Nanobody design against a phosphopantetheine-binding protein

The target was a phosphopantetheine-binding protein from Actinomycetes, possibly a single domain of it: MAQNTEIGENTTSSTSSPDIGARVRDVVGSLVPGGRREVETGDQLTDLGFDSLGTLELAMALETEFDLGEVPEGQAVEMATVGDIEKLVSSLIGPTAAPGPQ

The starting nanobody was: QVQLQESGGGSVQAGGSLRLSCVASGSTSGILFMDWYRQAPGKQRELVAGIDGRGNTYYGDFVKGRFTISRDNAKNTVYLQMDSLKPEDTAVYYCAALAWRGGRLVEQYWGHGTQVTVSS

In silico complex, binder last:
Amino acid sequence: MAQNTEIGENTTSSTSSPDIGARVRDVVGSLVPGGRREVETGDQLTDLGFDSLGTLELAMALETEFDLGEVPEGQAVEMATVGDIEKLVSSLIGPTAAPGPQ
Amino acid sequence: QVQLQESGGGSVQAGGSLRLSCVASGSTSGILFMDWYRQAPGKQRELVAGIDGRGNTYYGDFVKGRFTISRDNAKNTVYLQMDSLKPEDTAVYYCAALAWRGGRLVEQYWGHGTQVTVSS
């Protein structure tokens, strides 16, 4: 019996389940200006109609959906595509159950 | 903290041009979007133009190719070139920025506004 038998898989199950990317796309799609729609990882936020105010609302929704804590003051963070948001959210919540130093 | 300062407003005749500038200062490395909004008396504030960190631009429907937003990253400045101005463009124009902030995911910042008046 490994160290993690009762909790599930050793290092990977909680980072992929549920699909963080799919949840992010659902939140983004629910806030697209003009009405809910399906979005893809490659979609640009500006093409979807997000301005700074819409993106603020999106960020607040992401904080709620994923119970996000403090975000480091980022010099290199970009939020141009849905995929950029997926990467950001994954980095903020991922490693607590994933392979990593902690 | 991001501070935004608009300039370039003033009075112009219909058909004329103005160039607005918005200089960002403070913690500017986290800026994700910079936008221009406007508000005329008795109307709601509305999007004019915006630009993201990769240089993608977007415009309000009423612009119809008359305005162009651009950015000078070295000076932390966005510009709004306004051509073919109409009396309906008379408003206070506000610069806005969305930026990362250490206690929250993002925060919205606003300038004080600059008056544009277009006479017919």

The site included the target's helical residues S52, T55, L56, A59 and E63, along with loops carrying T46, D51, V71, E78 and M79. Nanobody numbering is sequential along the chain. All structures and outcomes here came from computation, and none was measured. Each step mutated the reference, meaning the best nanobody so far, and was compared with it.

Step 1 combined D to T at position 35 in CDR1 with G to K at position 102 in CDR3. D35 had hydrogen-bonded to the target's S52, and G102 had grazed its V71 and E73. Predicted binding was weaker, and the reference stayed. The variant could not be placed reliably. Losing the hydrogen bond may have hurt, but the mutations could not be separated.

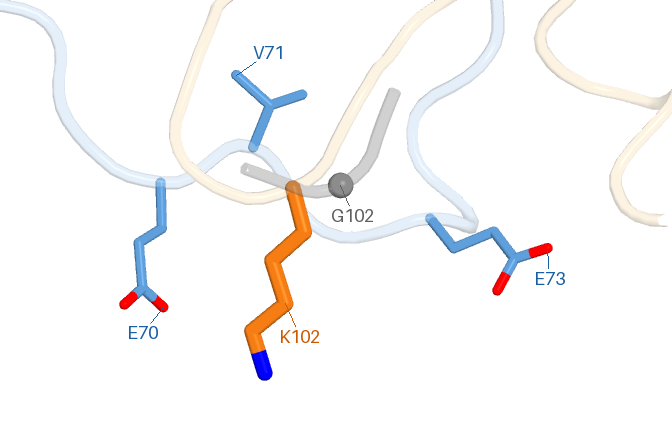
G to K at position 102 near the target's E70, V71 and E73, with the old side chain gray, the new one orange and target residues blue. These views use one predicted model apiece and draw its polar contacts as dashes; a bond that most other predictions lack is treated as absent in the text.

Step 2 changed L to F at position 32 in CDR1, where leucine had rested against the target's M79. Predicted binding was about the same, so leucine remained. Phenylalanine also met M79, and its larger ring apparently added nothing useful.

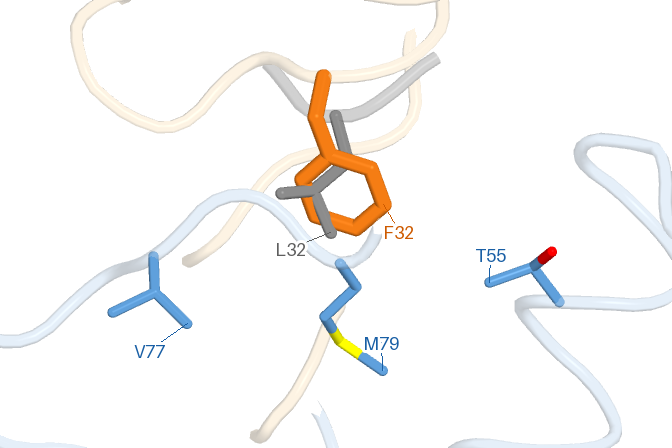
L to F at position 32, with the target's T55, V77 and M79.

Step 3 changed R to K at position 101 in CDR3, where arginine had only brushed the target's V71. This brought no appreciable predicted gain or loss and was not kept. Lysine found no lasting partner, although the nanobody's W100 reached the target's Q75 and its G103 made a backbone hydrogen bond with the target's V71. Swapping one positive side chain for another probably mattered little with so little contact.

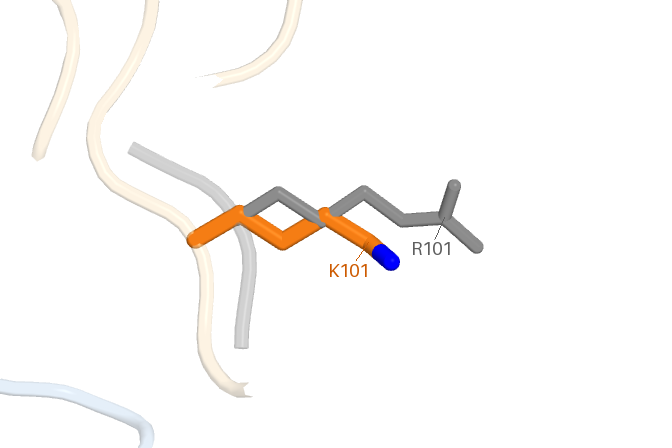
R to K at position 101, with no target residue close enough to draw.

Step 4 paired D to R at position 35 with L to W at position 98 in CDR3. D35 had bonded to the target's S52, while L98 lay against its S52, T55 and L56. The result was a large predicted loss, and both were dropped. No trustworthy binding arrangement emerged. Two much bulkier side chains may have crowded the same stretch of helix.

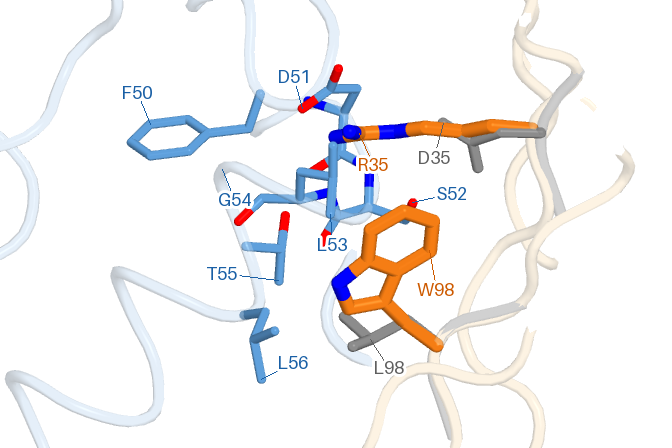
L to W at position 98 and D to R at position 35, laid onto the earlier design's pose, with the target's F50 through L56.

Step 5 made two CDR3 mutations, G to P at position 102 and E to G at position 107. G102 had lightly touched the target's V71 and E73, and E107 had no persistent contact. The variant was expected to be a stronger binder and became the reference. Neither new residue held onto the target, so contacts did not explain the gain. Proline may have stiffened the loop, or removing glutamate may have eased repulsion from the acidic target.

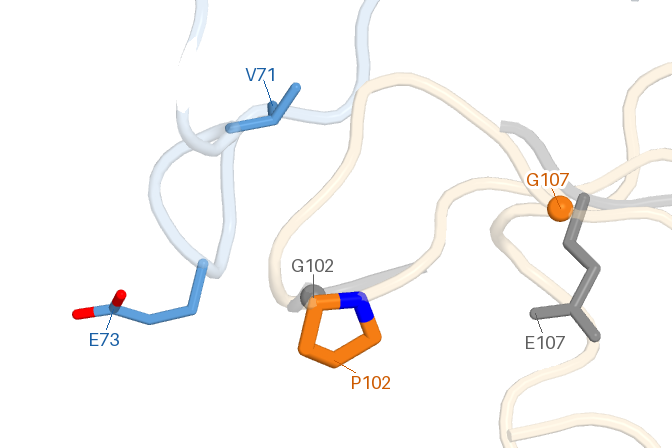
G to P at position 102 and E to G at position 107, with the target's V71 and E73.

Step 6 changed V to L at position 106 in CDR3, where valine had sat against the target's L56 and A59. Predicted binding was stronger, and the mutation was carried forward. Leucine met A59 and M79, while the nanobody's W100 left the target's V77 for P72, E73 and A76. The longer nonpolar side chain plausibly bridged helix and loop better.

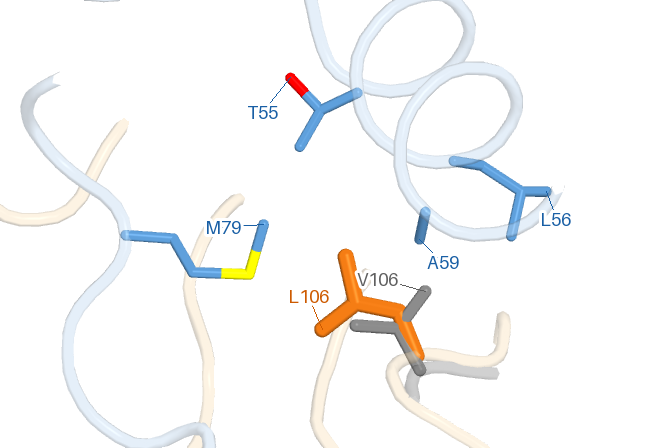
V to L at position 106, with the target's T55, L56, A59 and M79.

Step 7 combined W to R at position 100 with L to P at position 105, both in CDR3. W100 had touched the target's P72, E73 and A76. L105 had contacted its A59, L62, E63, V71 and L88, with a backbone hydrogen bond to E63. Predicted binding was far weaker, so the reference stood. The variant had no dependable placement. Arginine is a poor match for nonpolar surface and proline cannot donate a backbone hydrogen bond, so either could have been responsible.

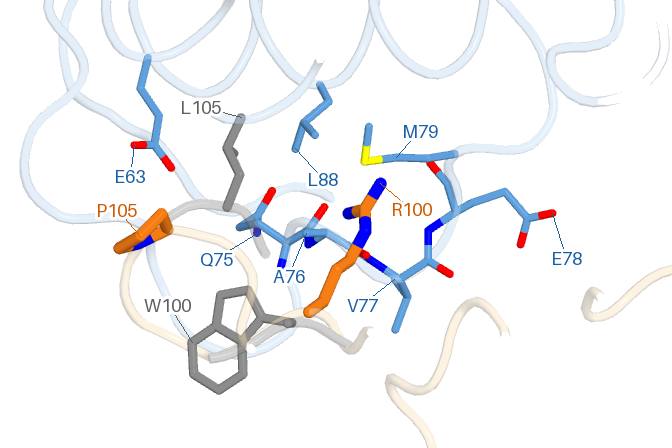
W to R at position 100 and L to P at position 105, laid onto the earlier design's pose, with the target's E63, Q75 through M79 and L88.

Step 8 paired L to M at position 32 with G to K at position 103 in CDR3. L32 had touched the target's M79, and G103 had skimmed its G69. A predicted loss followed, and neither was kept. Methionine retained M79, while lysine met the target's E70 and made a backbone hydrogen bond with V71. However, the nanobody's N56 lost a hydrogen bond to the target's T46, and its W100 and L105 lost the target's P72 and L62, respectively. Those losses may have outweighed the additions.

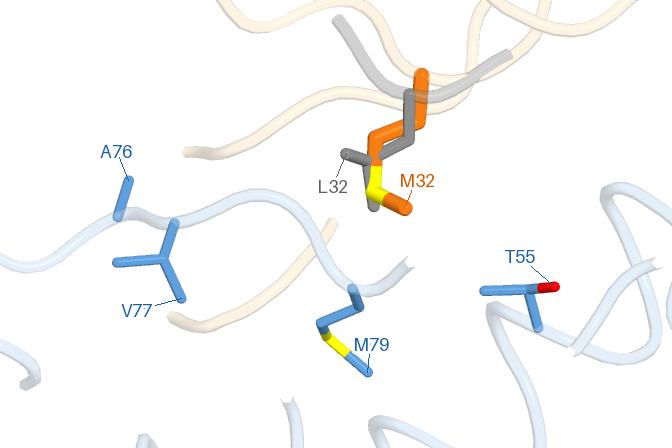
L to M at position 32, with the target's T55, A76, V77 and M79.

Step 9 changed L to I at position 32, again replacing the leucine beside the target's M79. This gave a predicted gain and a new reference. Isoleucine still touched M79, but the nanobody settled differently. Its R54 gained the target's A80 and a salt bridge with D84, and its Y58 gained the target's T46, while its W100 left the target's P72 and E73. Since every residue tried here reached M79, the benefit probably came from isoleucine's branched shape favoring the new seating.

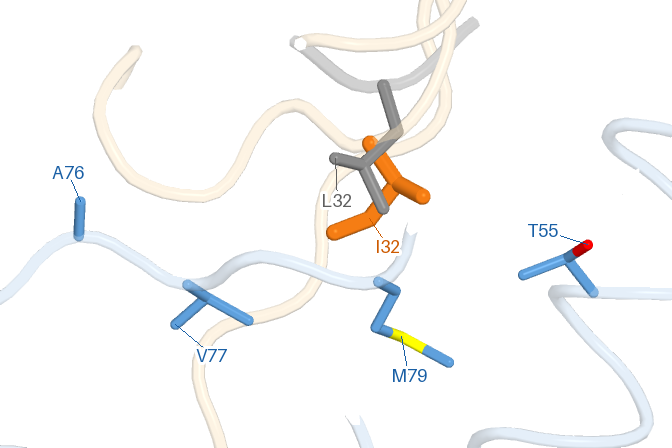
L to I at position 32, with the target's T55, A76, V77 and M79.

Step 10 combined F to V at position 33 in CDR1 with G to K at position 103. F33 had covered the target's T46, D51, S52 and T55, and G103 had lain loosely by its E63, G69 and E70. The variant was expected to be a much weaker binder and was discarded. Valine scarcely reached S52, and lysine met E70. The nanobody moved, and its W100 lost the target's A59, L62 and E63. Valine was probably too small to replace the ring, though lysine may also have contributed.

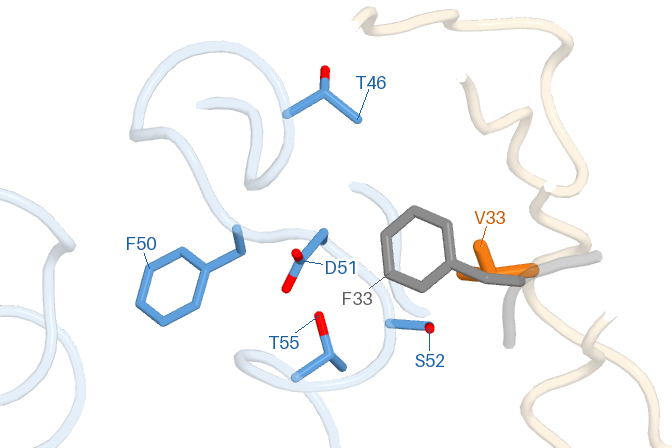
F to V at position 33, with the target's T46, F50, D51, S52 and T55.

Step 11 changed G to S at position 103 alone, replacing the glycine that grazed the target's E63, G69 and E70. Predicted binding was far weaker, and glycine stayed. Serine made no stable contact and the nanobody was repositioned. Its R54 lost the salt bridge to the target's D84, and its W100 lost the target's A59. Such a cost from a small side chain suggested that the loop needed glycine's backbone freedom.

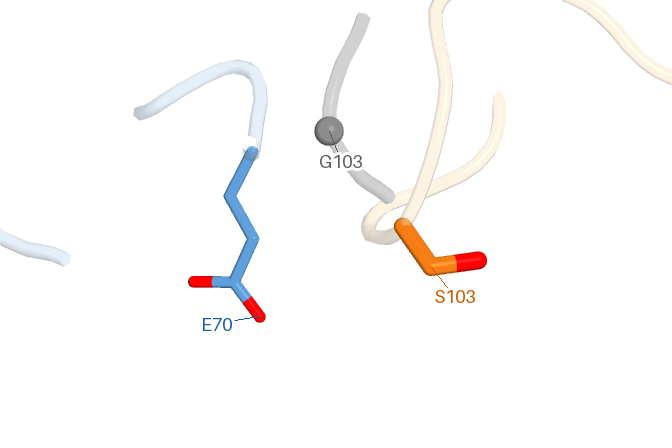
G to S at position 103, with the target's E70.

Step 12 changed P to S at position 102. By now proline nestled against the target's L68, V71, V77 and L92, with a backbone hydrogen bond to V71. The predicted loss was large, so proline was retained. Serine did not engage the target, the binding arrangement changed, and the nanobody's W100 again left the target's A59, L62 and E63. Proline likely supplied both a fixed turn and a nonpolar surface suited to this hydrophobic patch.

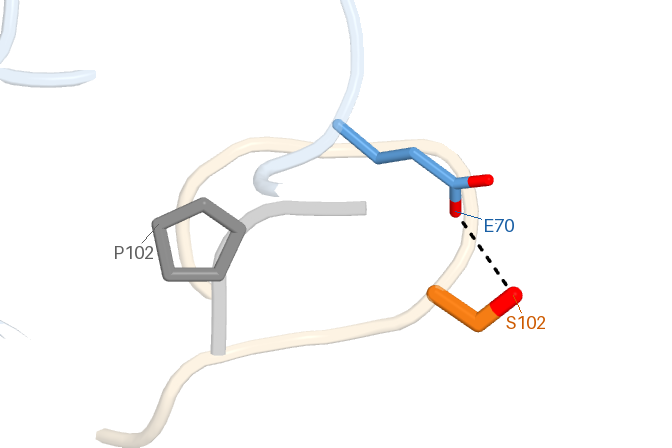
P to S at position 102, with the old binder laid onto the new pose and the target's E70 drawn.

Step 13 made two CDR2 mutations, R to H at position 54 and Y to L at position 58. R54 had formed salt bridges with the target's E78 and D84 and touched A80, while Y58 had leaned on its T46 and D51. Predicted binding was stronger, and both were adopted. Histidine hydrogen-bonded to E78 and kept A80, and leucine added G49 to the tyrosine's contacts. The nanobody's D35 gained contact with the target's S52, including a bond to its backbone, despite nearing the like-charged D51. The smaller pair may have allowed closer seating, but neither could be credited alone.

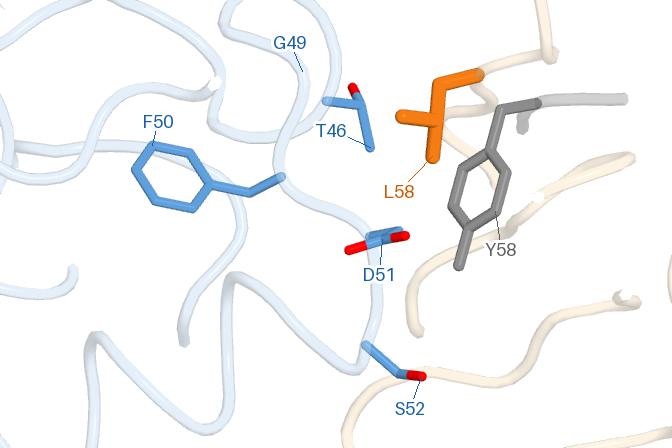
Y to L at position 58, with the target's T46, G49, F50, D51 and S52.

Step 14 paired G to R at position 103 with Q to S at position 108 in CDR3. The G103 backbone had hydrogen-bonded to the target's E63, and Q108 had bonded to its S52 and touched L53. The outcome was a predicted loss, leaving the reference in place. Arginine only grazed the target's E70, serine only brushed L53 and L56, and the nanobody's W100 lost the target's A59, L62 and E63. Serine was probably too short to reach S52, and replacing glycine may again have disturbed the loop.

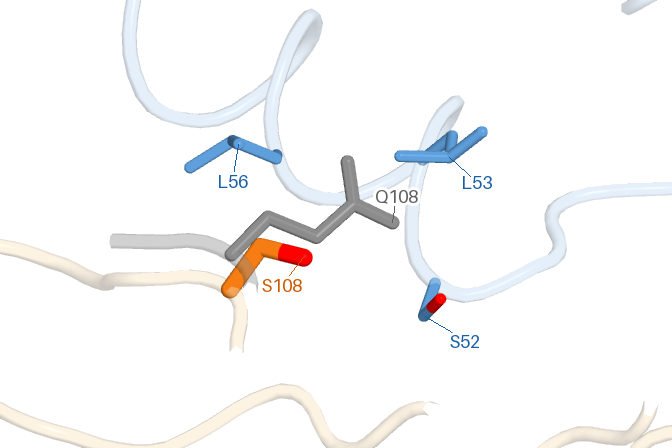
Q to S at position 108, with the target's S52, L53 and L56.

Step 15 changed W to L at position 100. Tryptophan had contacted the target's A59, L62, E63, L68, M79 and L88 and hydrogen-bonded to E63. Predicted binding was essentially unchanged, and tryptophan stayed. Leucine met the target's V71 and V77 instead. The nanobody's R101 lost its hold on the target's V71, P72 and Q75, but its R104 gained a salt bridge to the target's E63 and its L105 reached the target's A59. The loop seemed to compensate by rearranging.

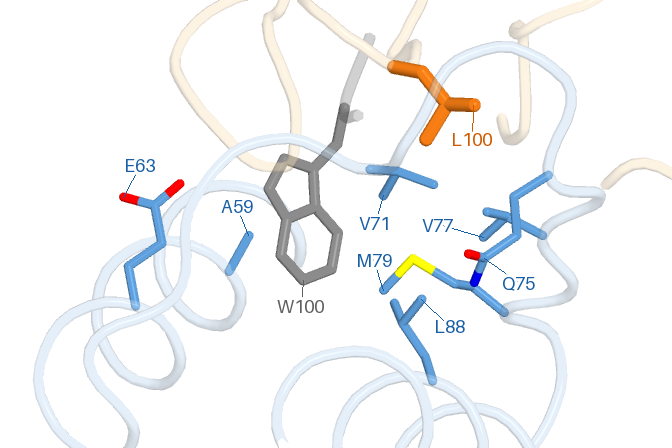
W to L at position 100, with the target's A59, E63, V71, Q75, V77, M79 and L88.

Step 16 changed L to Y at position 98, where leucine had lain against the target's S52, T55 and L56. The variant was expected to be a weaker binder and was set aside. Tyrosine traded T55 for L53, and the nanobody's D35 lost contact with the target's S52, including the bond to its backbone. As with tryptophan earlier, the ring may have been too bulky here.

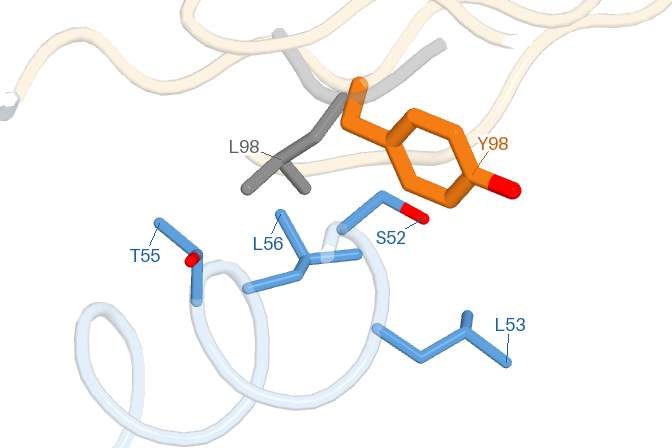
L to Y at position 98, with the target's S52, L53, T55 and L56.

The best design overall came from step 13 and carried I32, H54, L58, P102, L106 and G107. It was expected to be a much stronger binder than the start, and its interface was modelled with confidence: QVQLQESGGGSVQAGGSLRLSCVASGSTSGIIFMDWYRQAPGKQRELVAGIDGHGNTLYGDFVKGRFTISRDNAKNTVYLQMDSLKPEDTAVYYCAALAWRPGRLLGQYWGHGTQVTVSS

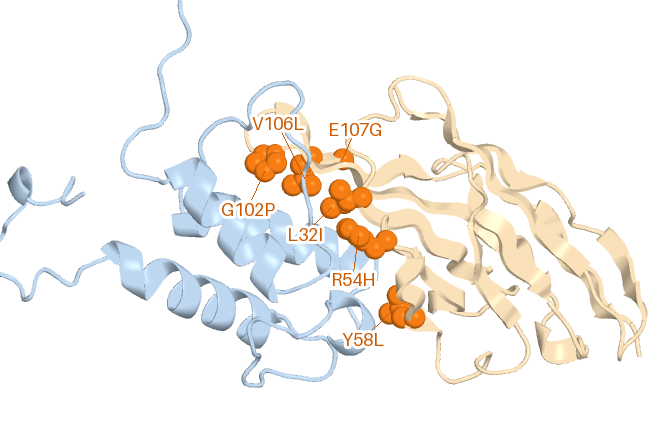
The whole final complex, with the target pale blue, the binder pale orange and side chains that differ from the start as orange spheres.

The predictions favored a nonpolar CDR3 against this target's hydrophobic surface. That meant L98 by the target's T55 and L56, L106 by its L56, A59 and M60, and P102 by its V71, V77 and L92. Position 100 accepted either tryptophan or leucine, and G103, whose backbone bonded to the target's E63, was best left without a side chain. In CDR1, isoleucine was preferred at position 32, ending up beside the target's V77.

Around the target's D51 and S52, the favored design combined the aromatic F33 with hydrogen bonds from D35, Y37 and Q108. In CDR2, H54 by the target's E78 together with L58 by its T46 and G49 outdid the original pair despite giving up salt bridges. The predictions argued against rings at position 98, serine at 102 and any tested replacement of G103. Variants that altered F33, D35, L105 or Q108, or introduced a new positive charge, also fared worse despite the target's acidity, although those mutations were only tried in pairs.